# Mutating a nanobody against a Bacteroidota deaminase

A proline, a rigid ring with no backbone NH to donate, stood out in a loop of the target, a reactive intermediate/imine deaminase from Bacteroidota. That loop and a nearby helix rich in polar side chains formed the site for a designed nanobody.

Target sequence: MSNKIPYSPSLKTNDLLFISGQVGIDPAISKLKNESFESELRQVMDNLLTELKAHGLSFQDLVSTVIYLKDMKQYTELNNVYGSYFNGTYPTRTCIAVTDLPVGASVEISGIAQLK

Starting nanobody: QVQLQESGGGLVQAGGSLRLSCAASGRLSLRILMGWFRQAPGKEREFVTAINWSTGSTNYADSVKGRFTISRDNAKNTAYLQMNSLKPEDTAVYYCAGIDFDASAGRVRPKYWGQGTQVTVSS

Predicted structure:
């Protein structure tokens, strides 16, 4: 069965790892973890960390993120939860509101990390 | 290809404990979840728990939260399910599952299944 979607989960170049946008799909059950915005966002962060760890990296190696929100009213909660994954030093960040996201997601995050 | 070997099932009285093991052969990708599903007679197979192999994050079905604990031993490529405070309702065949993380985002997700192990909780 062919189910190819035309993107790479991540790609290395010279000194950088480019990470495709992550949504809050729980891979164990292939469903959005949407009990709350926080639960969905924590799943996004876990999926992002999975890609980082596949390349021997952690959140400390992120240099840039782009955050897409369905509803900017979630901005304060976004900052609280997202920020808890960093130790006072943050990647650069763009956060914008969008009309829609894949699979009915409320948040999607892409990133760029520095390779070690 | 990942192959899963389960062990640890059996008969136990209500309130008792069992520990299931799921040993994976071959090299586990850092992009894999390992976990358990269960199937009681006449019912559909249902999610019990899983652990993200790389991050250590865990999920539990509501019916087992606080009673079951999943863990991993990366050196042995083995996941463990500690089942405490067992109830007759926990009686089922428990299937270890491996889920390739890269196949999850809008794709058909291959799952690797163990052979199943019977857990029977008598009252």

At the outset, the nanobody's Leu33 and Phe101 lay against that proline, target Pro27, while CDR2 hydrogen-bonded to Asp46 and Thr50 on the helix. Residues are numbered sequentially along each chain, not by an antibody scheme. All structures and effects here came from computer predictions of the interface, not from measurements. Every mutation was made in the nanobody, and each variant was compared with the current lead, the best design up to that point.

## L33V

L33V, in CDR1, was predicted to improve binding and became the current lead. Valine touched the same target residues as leucine, Pro27 and Ala28, while the nanobody's Arg31 shifted its packing from target Glu51 to Thr50. Both side chains suit a nonpolar patch, and the contacts did not reveal why valine did better.

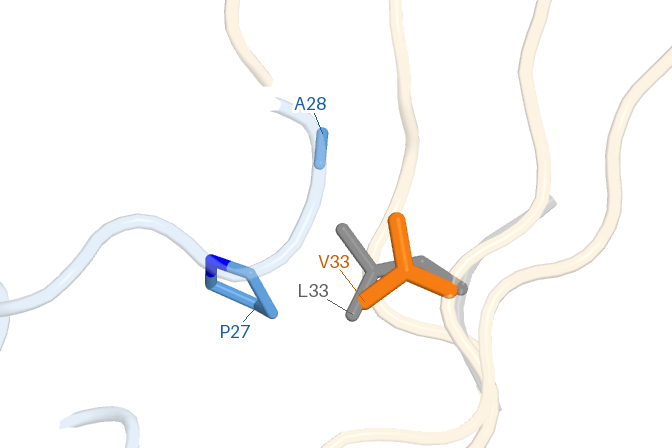
L33V beside target Pro27 and Ala28, with the old side chain in gray, the new one in orange and target residues in blue. Only one of the repeated predictions is pictured each time, with dashes for its possible hydrogen bonds; the discussion ignores those that don't recur across predictions.

## G106F

With G106F, predicted binding was stronger, and the mutation was kept. This CDR3 glycine had only grazed target Ile5, whereas phenylalanine packed against Asn3 and made a backbone hydrogen bond with it. Nanobody Asp102 also gained a salt bridge to target Lys4, and Ser104 and Val108 formed backbone hydrogen bonds to target Ile5 and Ser30. The larger residue may have helped settle the loop against the target.

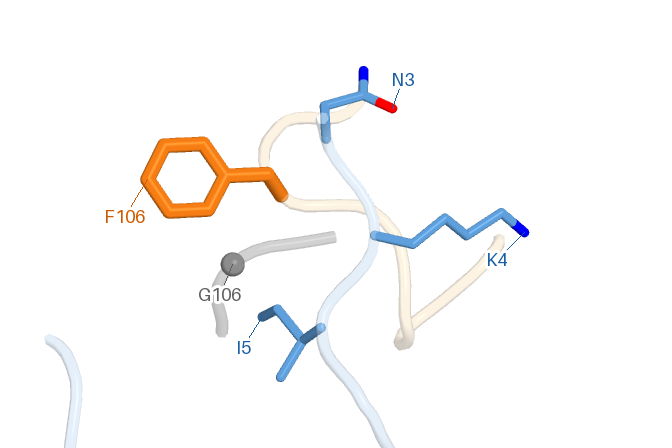
G106F with target Asn3, Lys4 and Ile5.

## L30A

L30A left predicted binding about the same and was not adopted. Alanine still reached target Ala54 from CDR1, suggesting that the rest of the leucine added little. The salt bridge from nanobody Asp102 to target Lys4 vanished at no evident cost.

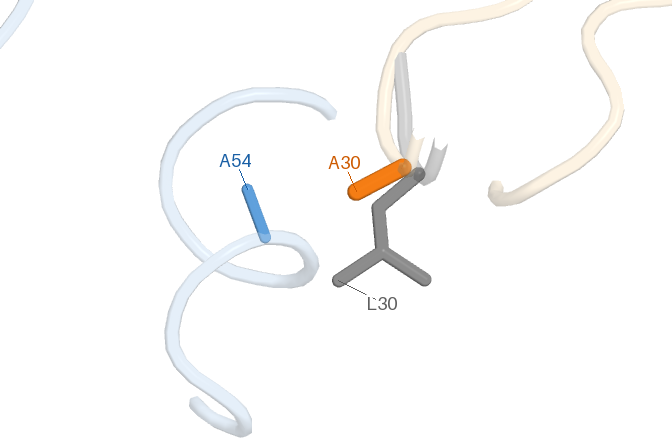
L30A next to target Ala54.

## V33Q, I99V and R107L

Together, V33Q, I99V and R107L were computed to be strongly unfavorable, so the current lead stayed. Val33 had rested on target Pro27 and Ala28, while CDR3's Ile99 only brushed that pair and Arg107 skimmed Asn3 and Ser30. The variant could not be placed reliably on the target, leaving no way to assign blame.

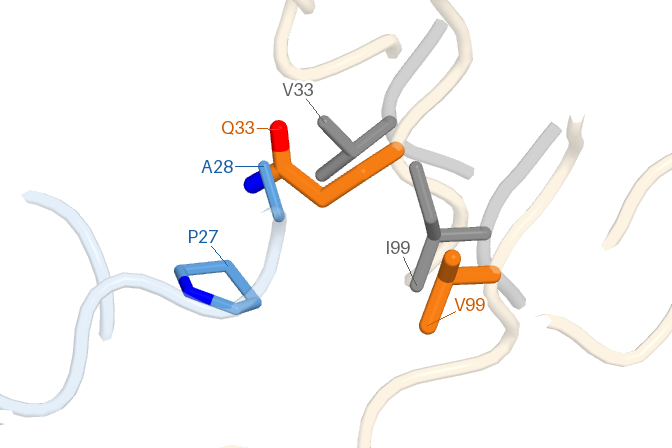
V33Q and I99V near target Pro27 and Ala28.

## S54T

The modelled interface deteriorated with S54T, which was dropped. In CDR2, serine had packed against target Lys53, and threonine's extra methyl group added contact with Thr50. However, CDR3 lost its links to target Lys4 and Ile5. Branching here may have nudged the nanobody out of position.

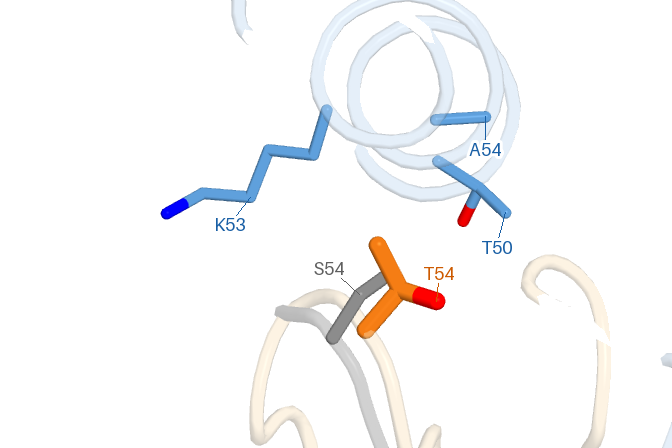
S54T with target Thr50, Lys53 and Ala54.

## L30A and A103G

The pair L30A and A103G was predicted to improve binding, and both were carried forward. Position 30 kept touching target Ala54. In CDR3, Ala103 had packed on target Pro9 and hydrogen-bonded to Tyr7 through its backbone; glycine bonded to Gln22 instead. The loop gave up its links to target Lys4, Ile5 and Ser30.

Since L30A alone had been neutral, A103G probably supplied the gain, perhaps because glycine allows backbone angles that alanine disfavors.

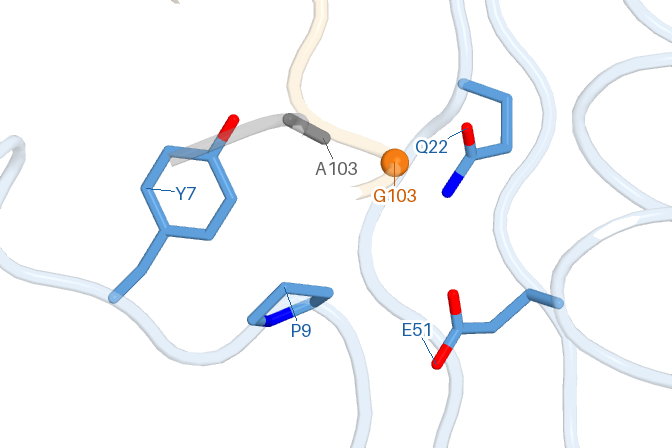
A103G among target Tyr7, Pro9, Gln22 and Glu51.

## V33L, A50G and S57W

Predicted binding was far weaker with V33L, A50G and S57W, and none was kept. Leucine held target Ala28 but lost Pro27. In CDR2, glycine gave up Ala50's faint contact with Ala28, while tryptophan packed against target Arg42 and Asp46, where serine had only grazed the aspartate. Leucine had already fared worse than valine, but each mutation's share of this loss was unclear.

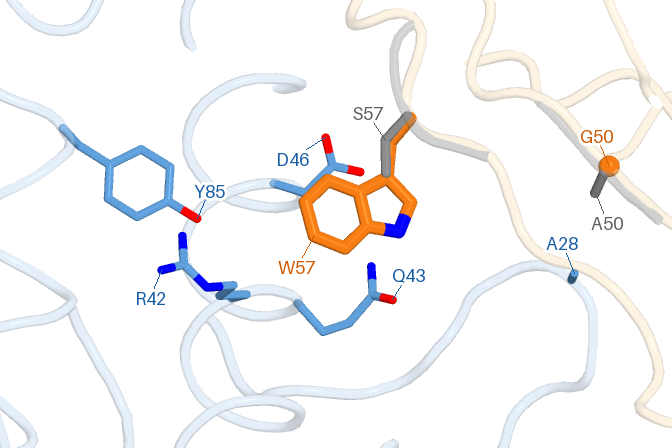
S57W and A50G with target Ala28, Arg42, Gln43, Asp46 and Tyr85.

## T55A, F101L and D102W

Combining T55A, F101L and D102W was predicted to impair binding severely, and the variant was discarded. Thr55 had hydrogen-bonded to target Asp46 and packed on Leu49 and Thr50. Phe101 had bridged target Pro27, Asn47 and Thr50, while Asp102 lay loosely near Pro9 and Glu51. No trustworthy arrangement emerged. Trimming two well-connected side chains while enlarging a third offered several possible causes.

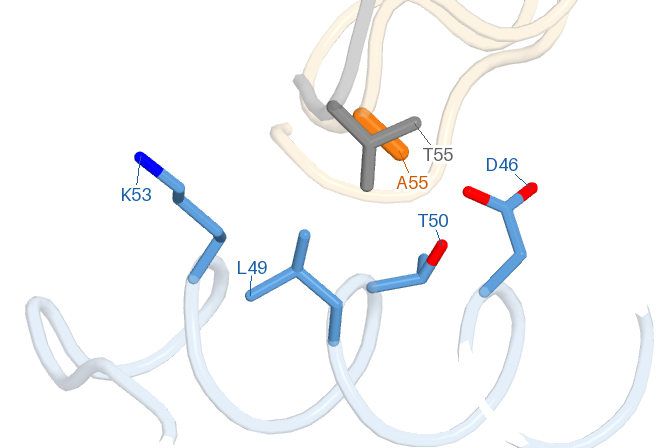
T55A facing target Asp46, Leu49, Thr50 and Lys53.

## A30K

A30K made little difference to the modelled interface, so alanine remained. Lysine touched target Ala54 just as alanine had, and its charge found no partner. The extra length probably pointed into solvent.

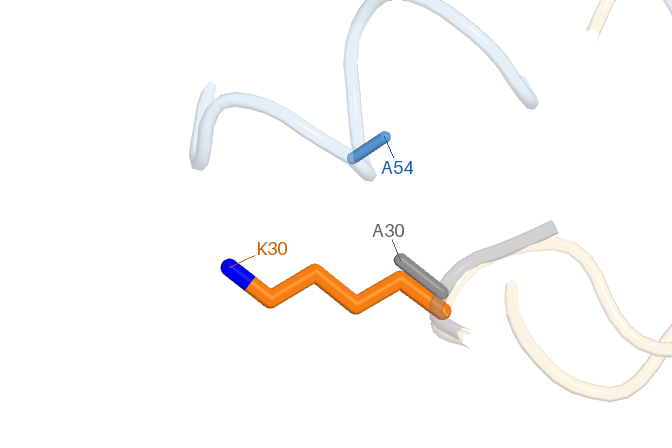
A30K beside target Ala54.

## N52M and S104G

N52M with S104G was computed to be highly unfavorable and was set aside. Asn52 had hydrogen-bonded from CDR2 to target Asp46 and Thr50; methionine merely packed against them and Pro27. Glycine kept a backbone hydrogen bond to target Tyr7 but lost Ser104's packing there. A new bond from Ser54's backbone to target Lys53 did not compensate. Covering a carboxylate with a nonpolar side chain was a plausible cost, though neither mutation was tested alone.

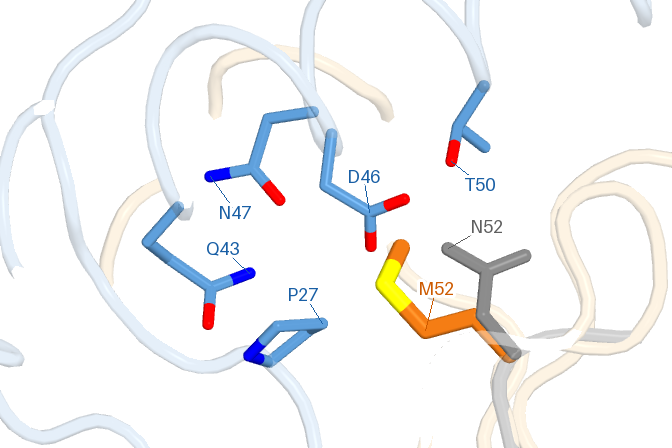
N52M with target Pro27, Gln43, Asp46, Asn47 and Thr50.

## M34L, D100E and P110Y

The modelled interface improved with M34L, D100E and P110Y, and all three entered the current lead. None of these positions, one in CDR1 and two in CDR3, touched the target consistently before or after. Yet nanobody Phe106 now packed against target Val23 and Ile25, and Arg107 against Ile5. The mutations may have reshaped CDR3 indirectly, though none could be credited individually.

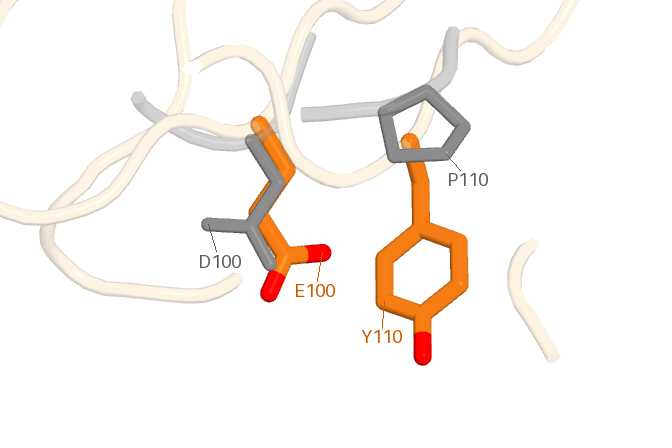
P110Y and D100E, with no target residue close enough to be drawn.

## I99T

I99T was predicted to impair binding, and isoleucine was retained. It had packed against target Ala28, whereas threonine hardly reached Pro27. Nanobody Val108 picked up Ala28 amid other small gains, but Asn59 lost its hydrogen bond to target Lys33, and Arg31 and Arg107 lost packing. A smaller, more polar side chain apparently suited this nonpolar patch less well.

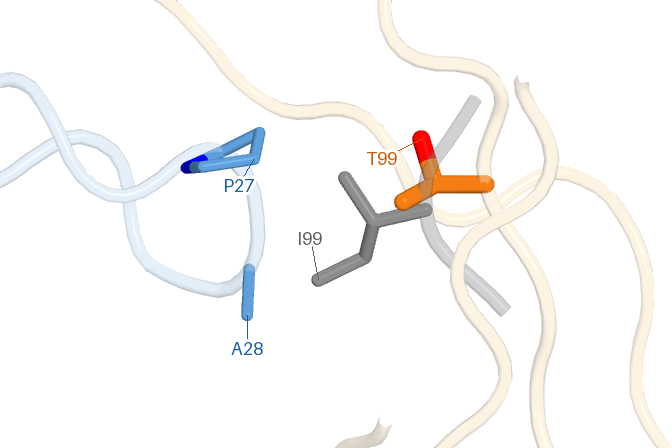
I99T near target Pro27 and Ala28.

## T55I

For T55I, predicted binding was essentially unchanged, and threonine stayed. Isoleucine could not hydrogen-bond to target Asp46, but it still packed there and on Leu49, trading Thr50 for Lys53. Nanobody Asn52 also lost its bond to Asp46, while Ser57 gained one. That exchange may have kept the carboxylate satisfied.

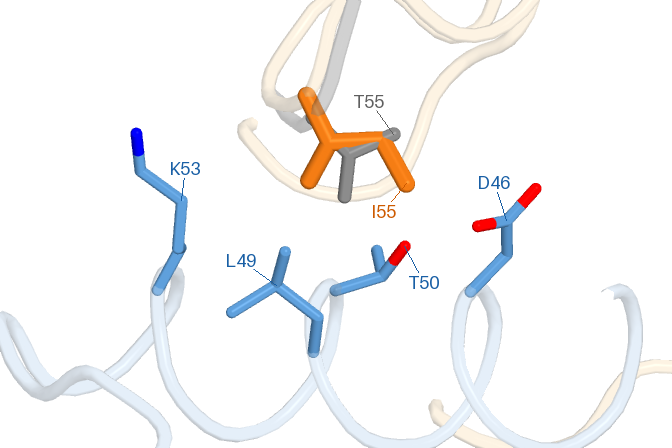
T55I against target Asp46, Leu49, Thr50 and Lys53.

## N52S and F106Y

Predicted binding was weaker with N52S and F106Y, so neither was adopted. Serine fell short of the hydrogen bonds that asparagine made to target Asp46 and Thr50. Tyrosine preserved phenylalanine's packing on target Val23 and Ile25 and added Val103. The lost bonds seemed the likelier cause, though a hydroxyl among nonpolar residues could also have mattered.

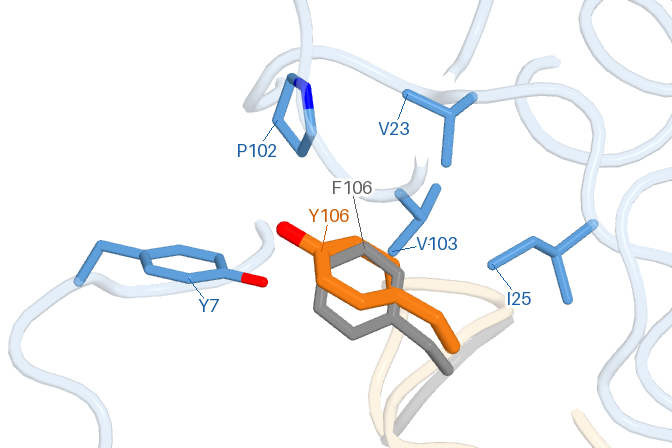
F106Y with target Tyr7, Val23, Ile25, Pro102 and Val103.

## V33K

V33K was computed to be roughly neutral and was not carried forward. Lysine retained valine's contacts with target Pro27 and Ala28 and added a salt bridge to Asp26, while framework Phe47 lost contact with Ala28. The position could evidently hold a long side chain, but the cost of desolvating the charges may have offset their attraction.

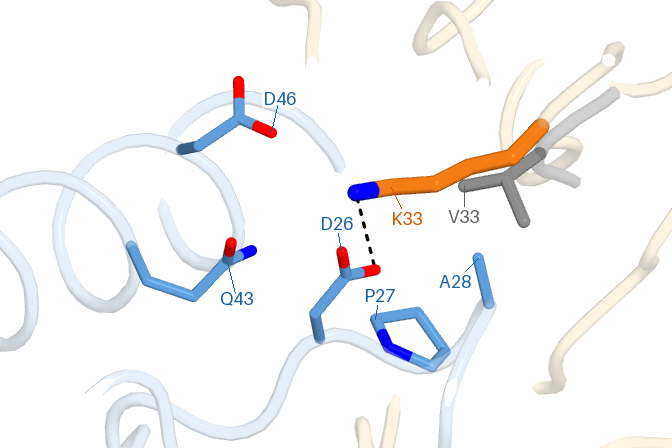
V33K with target Asp26, Pro27, Ala28, Gln43 and Asp46.

## T55H

T55H was computed to be unfavorable, leaving the current lead in place. Histidine kept threonine's packing and its bond to target Asp46, and added hydrogen bonds to Thr50 and the Asp46 backbone. Ser57 replaced Asn52 as a partner for Asp46, but that had also happened with the neutral isoleucine. The contacts therefore did not explain the loss; the ring may simply have fitted less comfortably.

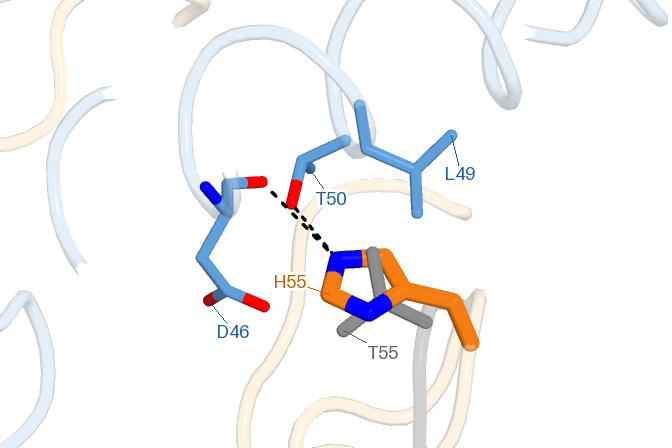
T55H beside target Asp46, Leu49 and Thr50.

## A30L

Restoring leucine with A30L had no appreciable effect on predicted binding, and alanine was kept. Either residue touched target Ala54, supporting the idea that this position was indifferent to side-chain size.

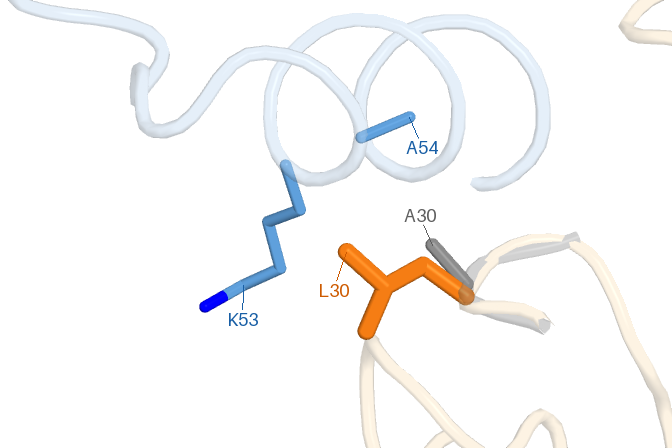
A30L near target Lys53 and Ala54.

## R31Y, G103D and F106Y

With R31Y, G103D and F106Y, the modelled interface deteriorated sharply, and the variant was rejected. Tyr31 made no lasting contact, forfeiting arginine's salt bridge to target Glu51 and its packing on Thr50 and Ala54. Asp103 lost glycine's backbone bond to target Gln22 and only skimmed Tyr7 and Pro9. Tyr106 kept target Val23 and Ile25 and added Ile5, Pro102 and Val103.

The nanobody shifted, gaining some hydrogen bonds but loosening its hold on target Ile5, Ala28 and Lys33. No single mutation could be blamed.

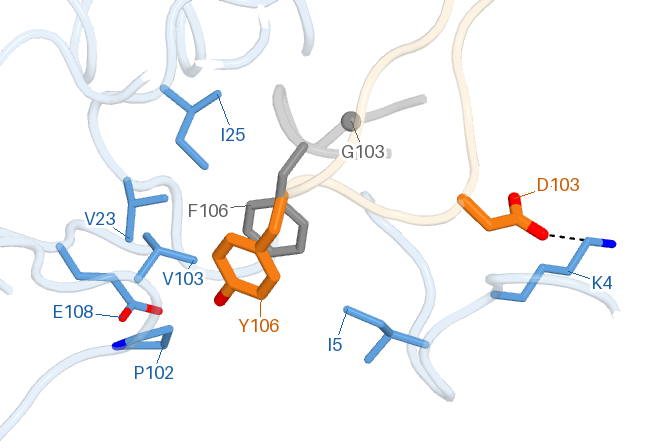
F106Y and G103D with target Lys4, Ile5, Val23, Ile25, Pro102, Val103 and Glu108.

## What this target wanted

The best design carried L30A, L33V, M34L, D100E, A103G, G106F and P110Y. Its complex was modelled with confidence, and its predicted binding was far stronger than that of the starting nanobody.

Final nanobody: QVQLQESGGGLVQAGGSLRLSCAASGRLSARIVLGWFRQAPGKEREFVTAINWSTGSTNYADSVKGRFTISRDNAKNTAYLQMNSLKPEDTAVYYCAGIEFDGSAFRVRYKYWGQGTQVTVSS

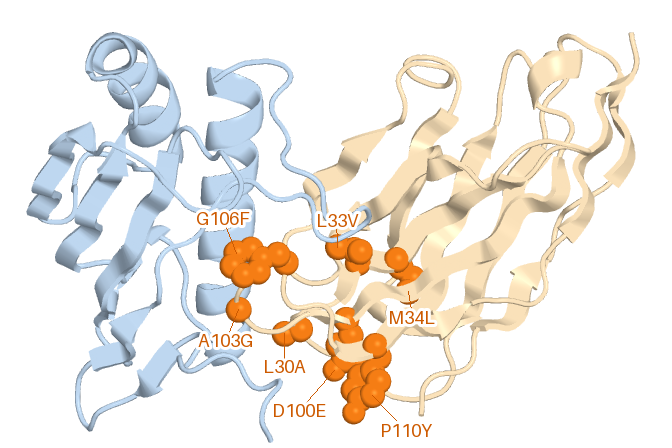
The final complex, with the target in pale blue, the nanobody in pale orange and side chains that differ from the start as orange spheres.

The predictions favored nonpolar cover for the target's Pro27–Ala28 loop, supplied by nanobody Val33, Phe47, Ile99 and Phe101, with Asn59 hydrogen-bonding to target Asp26 and Lys33 alongside. At the helix, the best design kept polar partners: Asn52 and Thr55 for target Asp46, and Arg31 for Glu51. In CDR3, the models favored glycine at 103 near target Gln22 and phenylalanine at 106, which ended up against target Val23 and Ile25, while Ser104 and Arg107 bonded to target Tyr7.

Position 30 was permissive, and lysine at 33 and isoleucine at 55 were tolerated. The predictions argued against threonine at 54 or 99 and histidine at 55. Replacing Arg31, Asn52 or Phe101 also looked risky, though each was changed only alongside other mutations. Above all, they favored preserving the existing fit over simply adding contacts, since an extra salt bridge or hydrogen bond often brought no predicted gain.